Swaps in a nanobody facing a DUF1491 family protein

A phenylalanine on a helix near the N-terminus was the most distinctive residue of this site, with an arginine just before it and an aspartate one turn along. The target was a DUF1491 family protein from Rhodobacterales, and the binder was a nanobody. All structures and outcomes here came from computer modelling, with nothing measured in an assay.

Target: MARLTARFWVDAYIARLSQHGIPAFVVSHGDDTSGAVLIKLSTLDGQAALFHRSFDLDTGAQRWTEMSCGTDREVDESIMRQRSFDPDLWVIEVEDKHGRHLLDEEGLA

Starting nanobody: QVQLVESGGGLVQAGGSLRLSCAASGFTDRPNSMHWYRQAPGKEREWVAAIDLIADSAHYADSVKGRFTISRDNAKNTVYLQMNSLKPEDTAVYYCNVVLEDRRGNLHVYWGQGTQVTVSA

Structure prediction before any mutation:
């Protein structure tokens, strides 16, 4: 079974958002092969949330979970700290006033 | 300017085969992956297949595994979708898609105009 590279997943995710008219921006370009991915959701009211994959010990599957939220600036500061510890990190900012991040949809390659 | 041009669509009987092409031009750098999507009337565009050009691996939606094969020709910047054992439910407009990096490192999404595939019973 072939494993998805980080860049492949990012490309597919951004394409899916594009289909729904949801803008996305690369805040940090991570390692194409194995970089971890963080998703910042900005709801365009000065608030944001930050999502990461976490491992579910009961099912053995990874899930997207909210790791922090707050003002846009507070989330940006958290991102800067994460990037300082992990230079291979992808950070994608998604902007939607209705909070549609589309991370809970199945079917990504 | 970046262009994606799909071709190879047409009308075919169920059980038949078609080979779609996506010719890509206007890049300064090659994409890291190339994708096929399809959209049936009244439905959302759905992902079909992709080739990860970093890992050199192919990936398929469950509905097409074993029937469709994605491949590439690096010399021509062209990706192919070989579609065998076609079914009426494969009827759709097929689109190719790439995501490209600009000089500042930002990613941009590009879609072709699509090619119609119609599978008759």
């Amino acid at each position: 079974m072939a494993r998805l590279t980080a860049r492949f997943w990012v490309d597919a995710y951004i394409a899916r958002l594009s289909q729904h008219g949801i803008p996305a921006f690369v805040v940090s370009h991570g390692d194409d092969t194995s970089g971890a991915v963080l998703i910042k959701l900005s709801t365009l009211d000065g608030q944001a949330a930050l999502f990461h994959r976490s491992f579910d010990l009961d099912t053995g599957a990874q899930r997207w979970t909210e790791m922090s939220c707050g003002t846009d600036r507070e989330v940006d500061e958290s991102i800067m700290r994460q990037r300082s510890f992990d230079p291979d990190l992808w950070v994608i900012e998604v902007e939607d006033k209705h909070g549609r991040h589309l991370l809970d949809e199945e079917g990504l390659a | 300017q970046v262009q994606l041009v799909e071709s190879g669509g047409g009308l075919v009987q169920a059980g038949g085969s078609l080979r779609l092409s996506c010719a890509a031009s206007g890049f300064t750098d090659r994409p890291n992956s190339m994708h096929w999507y399809r959209q049936a009337p009244g439905k959302e565009r759905e992902w079909v297949a992709a080739i990860d050009l970093i890992a050199d691996s192919a990936h398929y939606a469950d509905s097409v595994k074993g029937r469709f094969t994605i491949s590439r020709d690096n010399a021509k910047n062209t990706v192919y979708l070989q579609m065998n054992s076609l079914k009426p439910e494969d009827t759709a407009v097929y689109y190719c898609n790439v995501v490209l990096e600009d000089r500042r490192g930002n990613l941009h999404v590009y879609w072709g105009q699509g090619t119609q595939v119609t599978v008759s019973a």

Numbering runs sequentially along each chain, without an antibody scheme. Initially, nanobody S33, H35, A50, D52 and H59 surrounded that phenylalanine, target F8, while CDR3 lay along target D11, I14 and S18. Every swap was in the nanobody, and each mutant was compared with the parent, the best design up to then.

Mutant 1 combined A55E in CDR2, where alanine grazed target T5, with H108Y in CDR3, where histidine had no steady contact. It was a better predicted binder and became the parent. Neither new side chain touched the target consistently. Nanobody H35 gained a hydrogen bond to target D11 and D52 lost one to target T5, so any benefit was probably indirect.

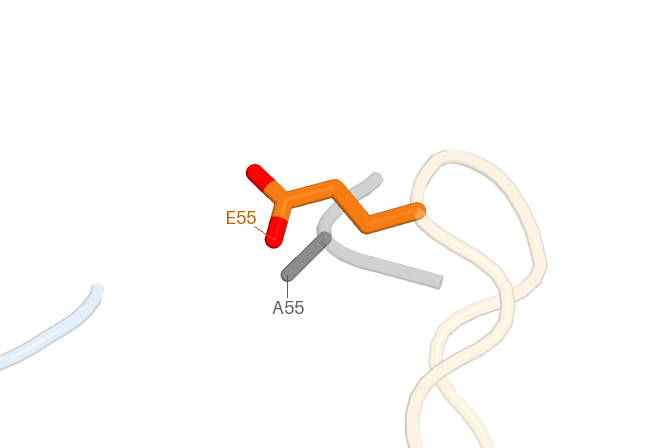
A55E with the old binder laid onto the new pose, the old side chain gray and the new orange; target residues, blue in close-ups, are too distant to appear. Dashes in these pictures mark polar contacts in a single prediction; a bond that most other predictions lack is treated as absent in the text.

Next came A50T, V99L and E101V. A50 had rested on target F8, V99 on target D11 and I14, and E101 on target V26 and H29, hydrogen bonding to the histidine. The modelled interaction got much weaker, with no reliable pose. Added bulk or the lost hydrogen bond could have been responsible.

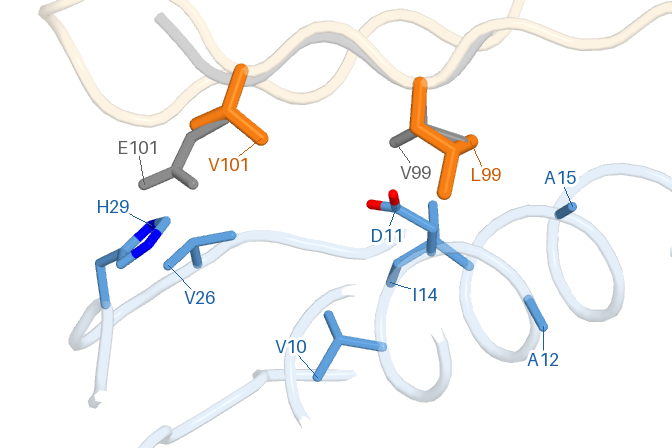
E101V and V99L laid onto the earlier pose, near target D11, I14, V26 and H29.

D52G, V99T and G105V changed residues that met target F8, target D11 and I14, and the backbone of target V26, respectively. The set was predicted to be strongly deleterious, and the nanobody had no settled placement. Valine may have resisted a backbone shape that glycine allowed, though the other swaps were also suspects.

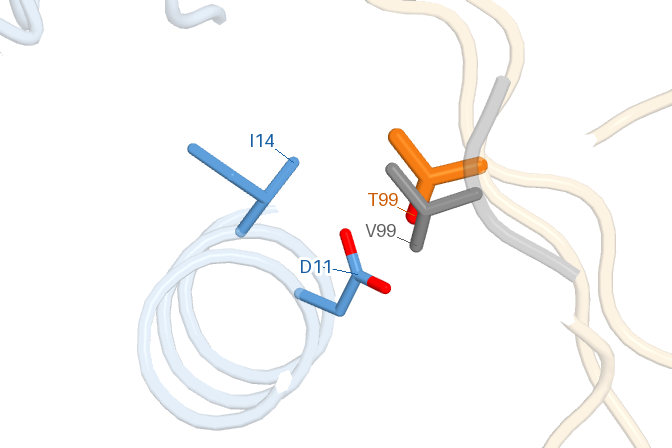
V99T beside target D11 and I14.

V99Y, N106S and V109Q all fell in CDR3. V99 had leaned on target D11 and I14, N106 had brushed target F25, and V109 had met target S18. Predicted binding was severely impaired, leaving no trustworthy complex. Longer side chains may not have fitted against the helix.

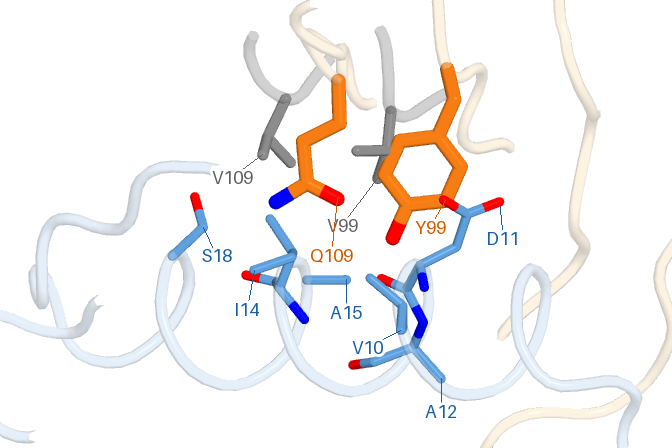
V99Y and V109Q laid onto the earlier pose, along target D11, I14 and S18.

R104F replaced an arginine that skimmed target F25 and V26, and V109T replaced the valine on target S18. This was a far poorer predicted binder. T109 kept that contact, F104 found no steady partner, and nanobody H35 lost its hydrogen bond to target D11. A hydroxyl near target I14 and A15 may have suited that greasy surface poorly.

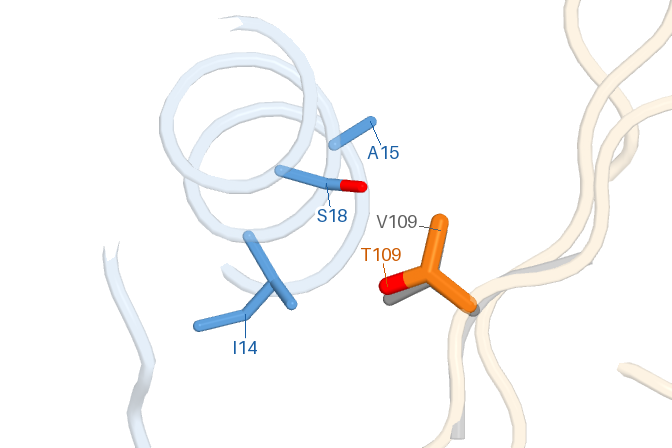
V109T near target I14, A15 and S18.

In A50D, I51F and E101Y, the first two positions had touched target F8, I51 only lightly, while E101 had hydrogen bonded to target H29. The swaps were predicted to destabilize the complex greatly, and no dependable pose emerged. A carboxylate pressed against the phenylalanine was one plausible cost.

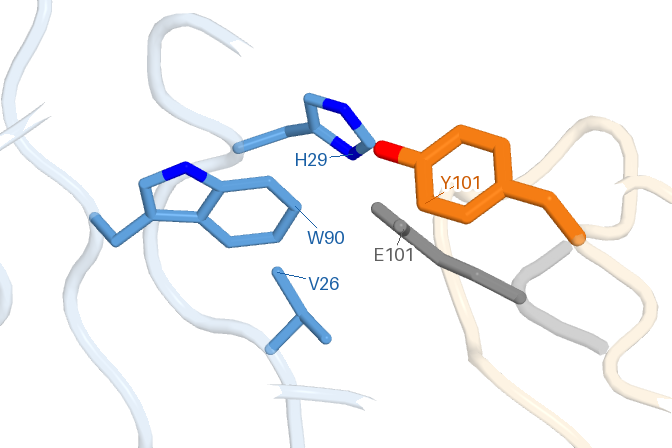
E101Y laid onto the earlier pose, near target V26, H29 and W90.

H35L, V99K and G105M altered a histidine on target F8 and D11, the valine on target D11 and I14, and the glycine bonded to the backbone of target V26. Modelled binding weakened sharply, without a credible pose. Leucine could not keep the histidine's hydrogen bond to D11, and lysine offered no evident rescue despite that nearby acid.

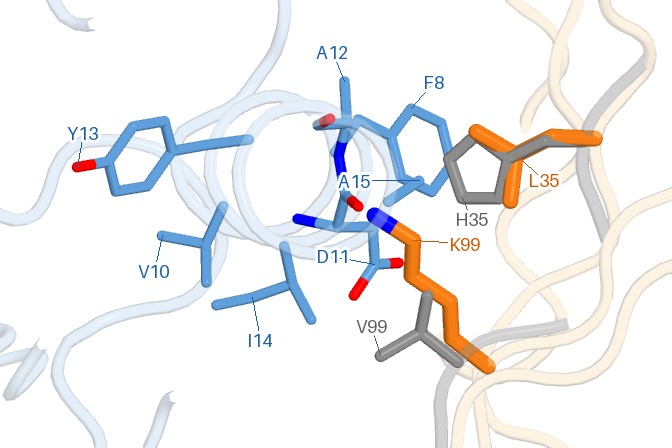
V99K and H35L laid onto the earlier pose, around target F8, D11 and I14.

Mutant 8 carried S33I, A50V and L107G. S33 had hydrogen bonded to target D11, A50 had met target F8, and L107 had covered target I14, A24, F25 and V26. The prediction was strongly deleterious, with the placement uncertain. Losing both a hydroxyl and hydrophobic cover probably contributed.

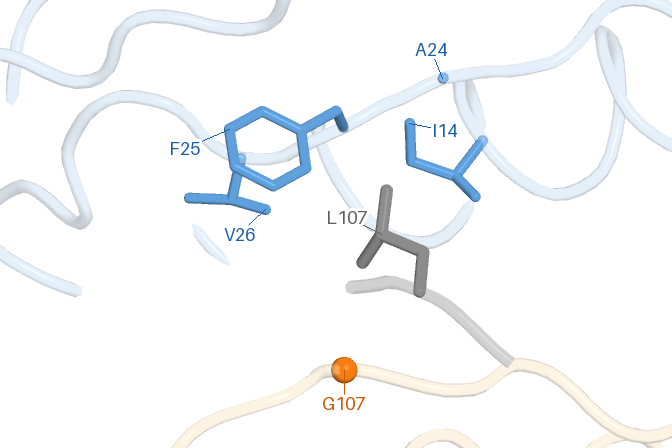
L107G laid onto the earlier pose, facing target I14, A24, F25 and V26.

E101Y and L107W put aromatics in place of the glutamate bonded to target H29 and the leucine on the I14 and V26 patch. The pair was predicted to impair binding badly and gave no reliable pose. Two large rings may have crowded this side of CDR3.

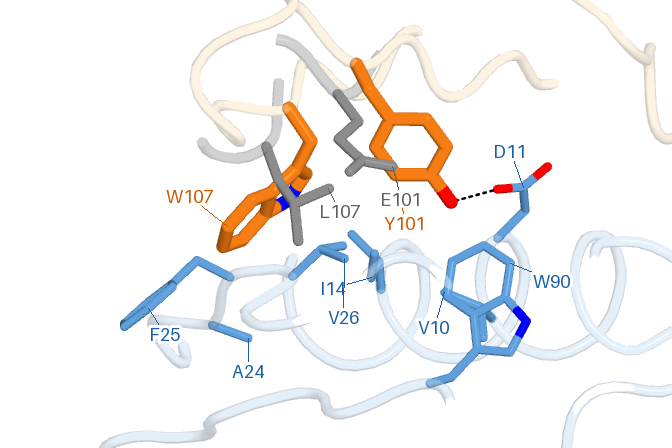
L107W and E101Y near target I14, F25, V26 and W90.

N32A and R104W changed peripheral residues, with N32 grazing target R7 and R104 grazing target F25 and V26. The modelled interaction got stronger, and both swaps were carried forward. A32 only brushed target R7 and D11, and W104 had no steady contact. The pose shifted, bringing nanobody S33 closer against target D11, H35 onto target A12 and W47 onto target L108, while H35 left D11. This reseating may have supplied the gain, and it suggested that an aromatic at 104 was tolerable in itself.

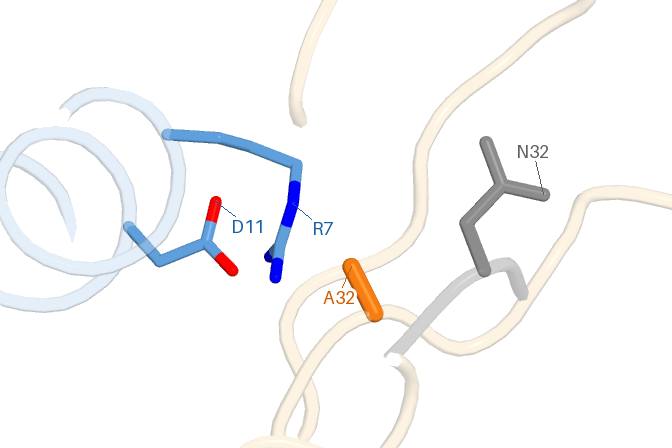
N32A beside target R7 and D11.

D52Y and V99L followed. D52 now formed a salt bridge with target R7 while touching F8, and V99 rested on target D11. The result was a much poorer predicted binder with no secure pose. Tyrosine removed the charge pairing, and both swaps added bulk.

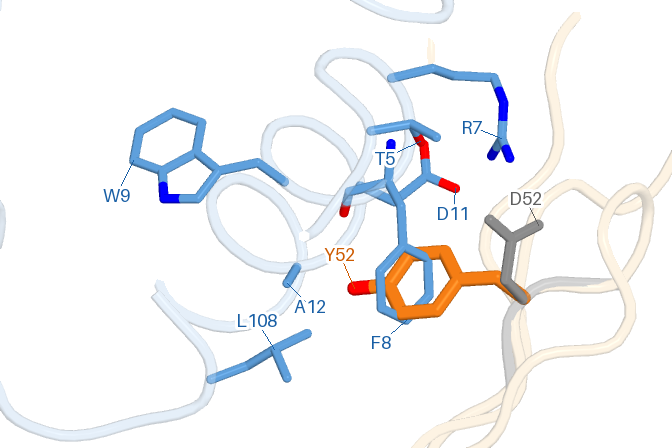
D52Y laid onto the earlier pose, near target R7 and F8.

I51V trimmed a residue at the edge of target F8, and G105P replaced a glycine whose backbone hydrogen bonded to target H29. The complex was predicted to be greatly destabilized, and its geometry was unresolved. Proline's rigid backbone seemed the likelier cause, although it was not tested alone.

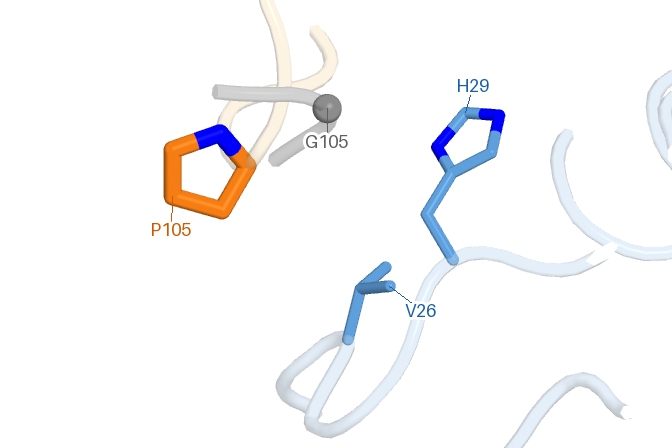
G105P near target V26 and H29.

S33K, H59I and N106S replaced the serine bonded to target D11, the histidine spanning target L4, F8 and L108, and an asparagine skimming target V26. Predicted binding fell steeply, with no convincing pose. Lysine may have been too long for the serine's place, and isoleucine a poor substitute for a flat ring.

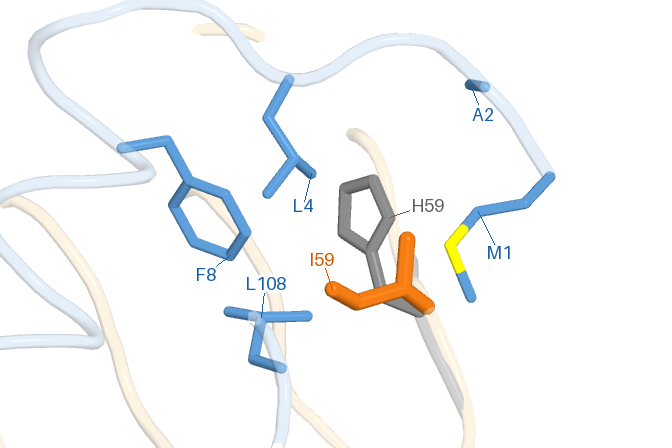
H59I laid onto the earlier pose, among target L4, F8 and L108.

D52P and N97L changed the aspartate paired with target R7 and an asparagine just reaching target A15. They were predicted to be highly deleterious. P52 still met target F8, L97 settled on A15, and nanobody E101 took up a salt bridge with R7, while I54 lost contact with it. The replacement bridge apparently did not compensate.

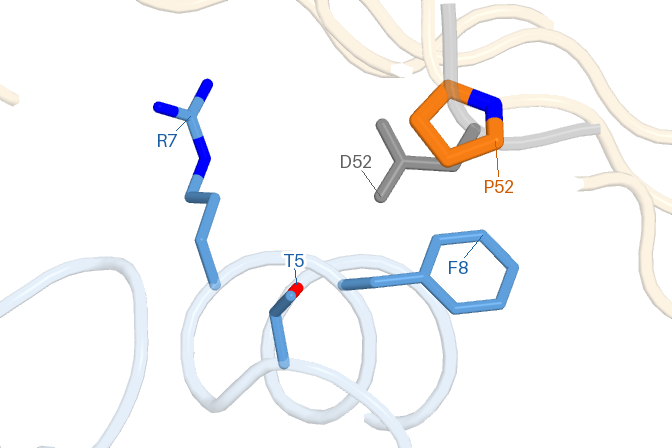
D52P beside target T5, R7 and F8.

With S33N and E101L, the serine had touched target F8 and bonded to D11, whereas the glutamate now only brushed target R7 and H29. The modelled interaction became far weaker and lacked a reliable pose. Even asparagine, which can hydrogen bond, may have been too large at 33.

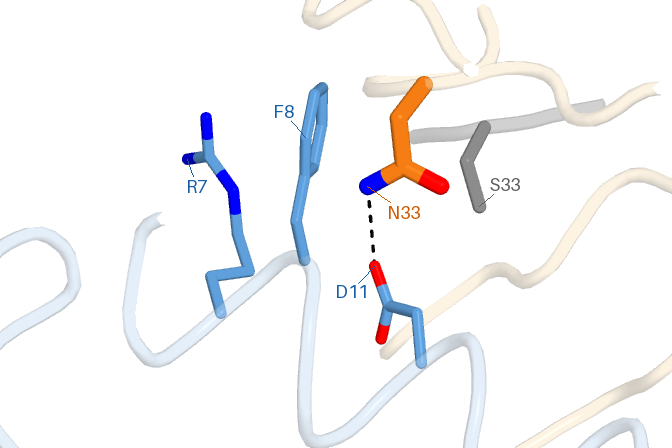
S33N near target R7, F8 and D11.

I54M and L107V were conservative swaps of residues lying on target R7 and on target I14 and V26, respectively. This mutant was a poorer predicted binder. Both positions kept their partners, though nanobody S33 packed less against target D11. The shorter valine may have filled the patch less well, but the contacts did not settle it.

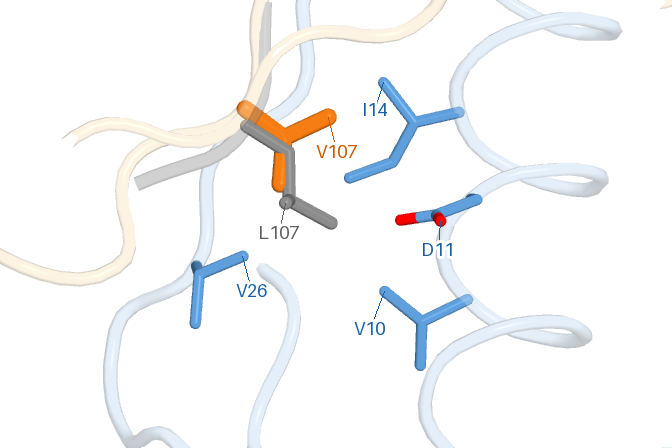
L107V near target I14 and V26.

P31L, A32N and N106R involved a proline without steady contact, an alanine grazing target R7 and D11, and an asparagine grazing target V26. The set was predicted to improve binding and became the parent. The restored N32 hydrogen bonded to target D11, while L31 and R106 had no steady partners. Nanobody E101 replaced G105 in bonding to target H29, and nanobody R30 came near the like-charged target R7. The bond to D11 plausibly helped, though no swap was isolated.

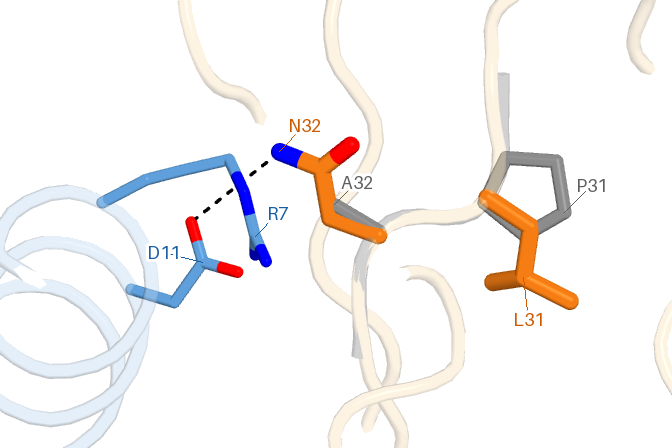
A32N and P31L near target R7 and D11.

I51V and D52Y were then paired, changing the light contact with target F8 and the salt bridge to target R7. They were predicted to destabilize the complex severely, leaving no dependable pose. As in the earlier D52Y mutant, lost charge and added bulk were likely reasons.

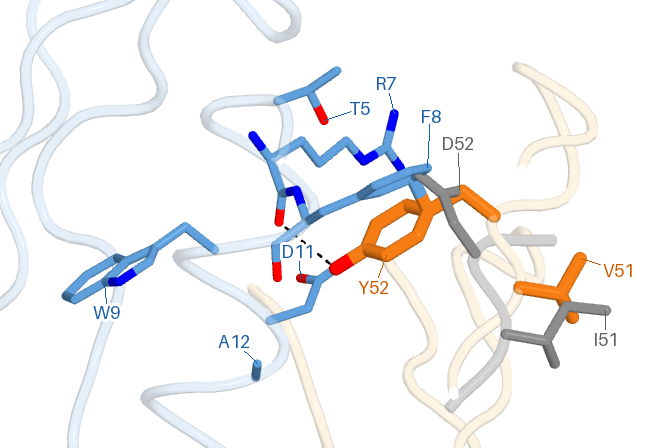
D52Y and I51V near target R7, F8 and D11.

The best design overall was mutant 17, a far better predicted binder than the start, with a confidently modelled interface. It carried P31L, A55E, R104W, N106R and H108Y.

Final nanobody: QVQLVESGGGLVQAGGSLRLSCAASGFTDRLNSMHWYRQAPGKEREWVAAIDLIEDSAHYADSVKGRFTISRDNAKNTVYLQMNSLKPEDTAVYYCNVVLEDRWGRLYVYWGQGTQVTVSA

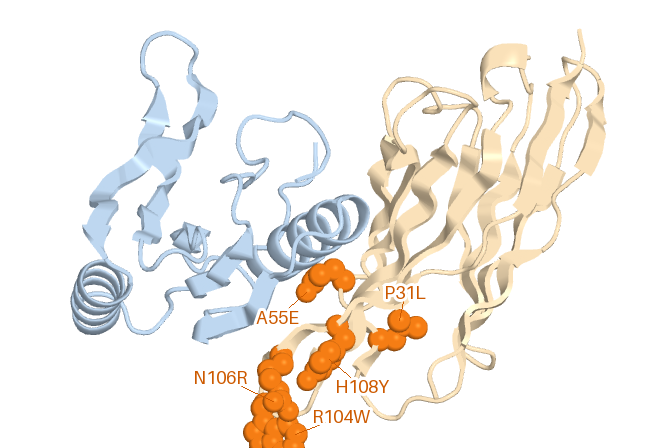
The final complex, with the target pale blue, the binder pale orange and side chains differing from the start as orange spheres.

The predictions favored an acid at nanobody 52 to pair with target R7, small polar residues at 32 and 33 to bond with target D11, and histidine at 59 over target L4, F8 and L108. In CDR3 they favored compact valines at 99 and 109 along the helix, leucine at 107 on target I14 and V26, glutamate at 101 near target H29, and glycine at 105. Framework Y37, R45 and W111 covered target Q19 but were never varied. Mutants that enlarged 33 or 50, removed the charge at 52 or 101, or replaced V99 or G105 all fared much worse in the models, although grouped swaps left individual blame uncertain. The predicted gains came from changes at the rim that left these central residues in place.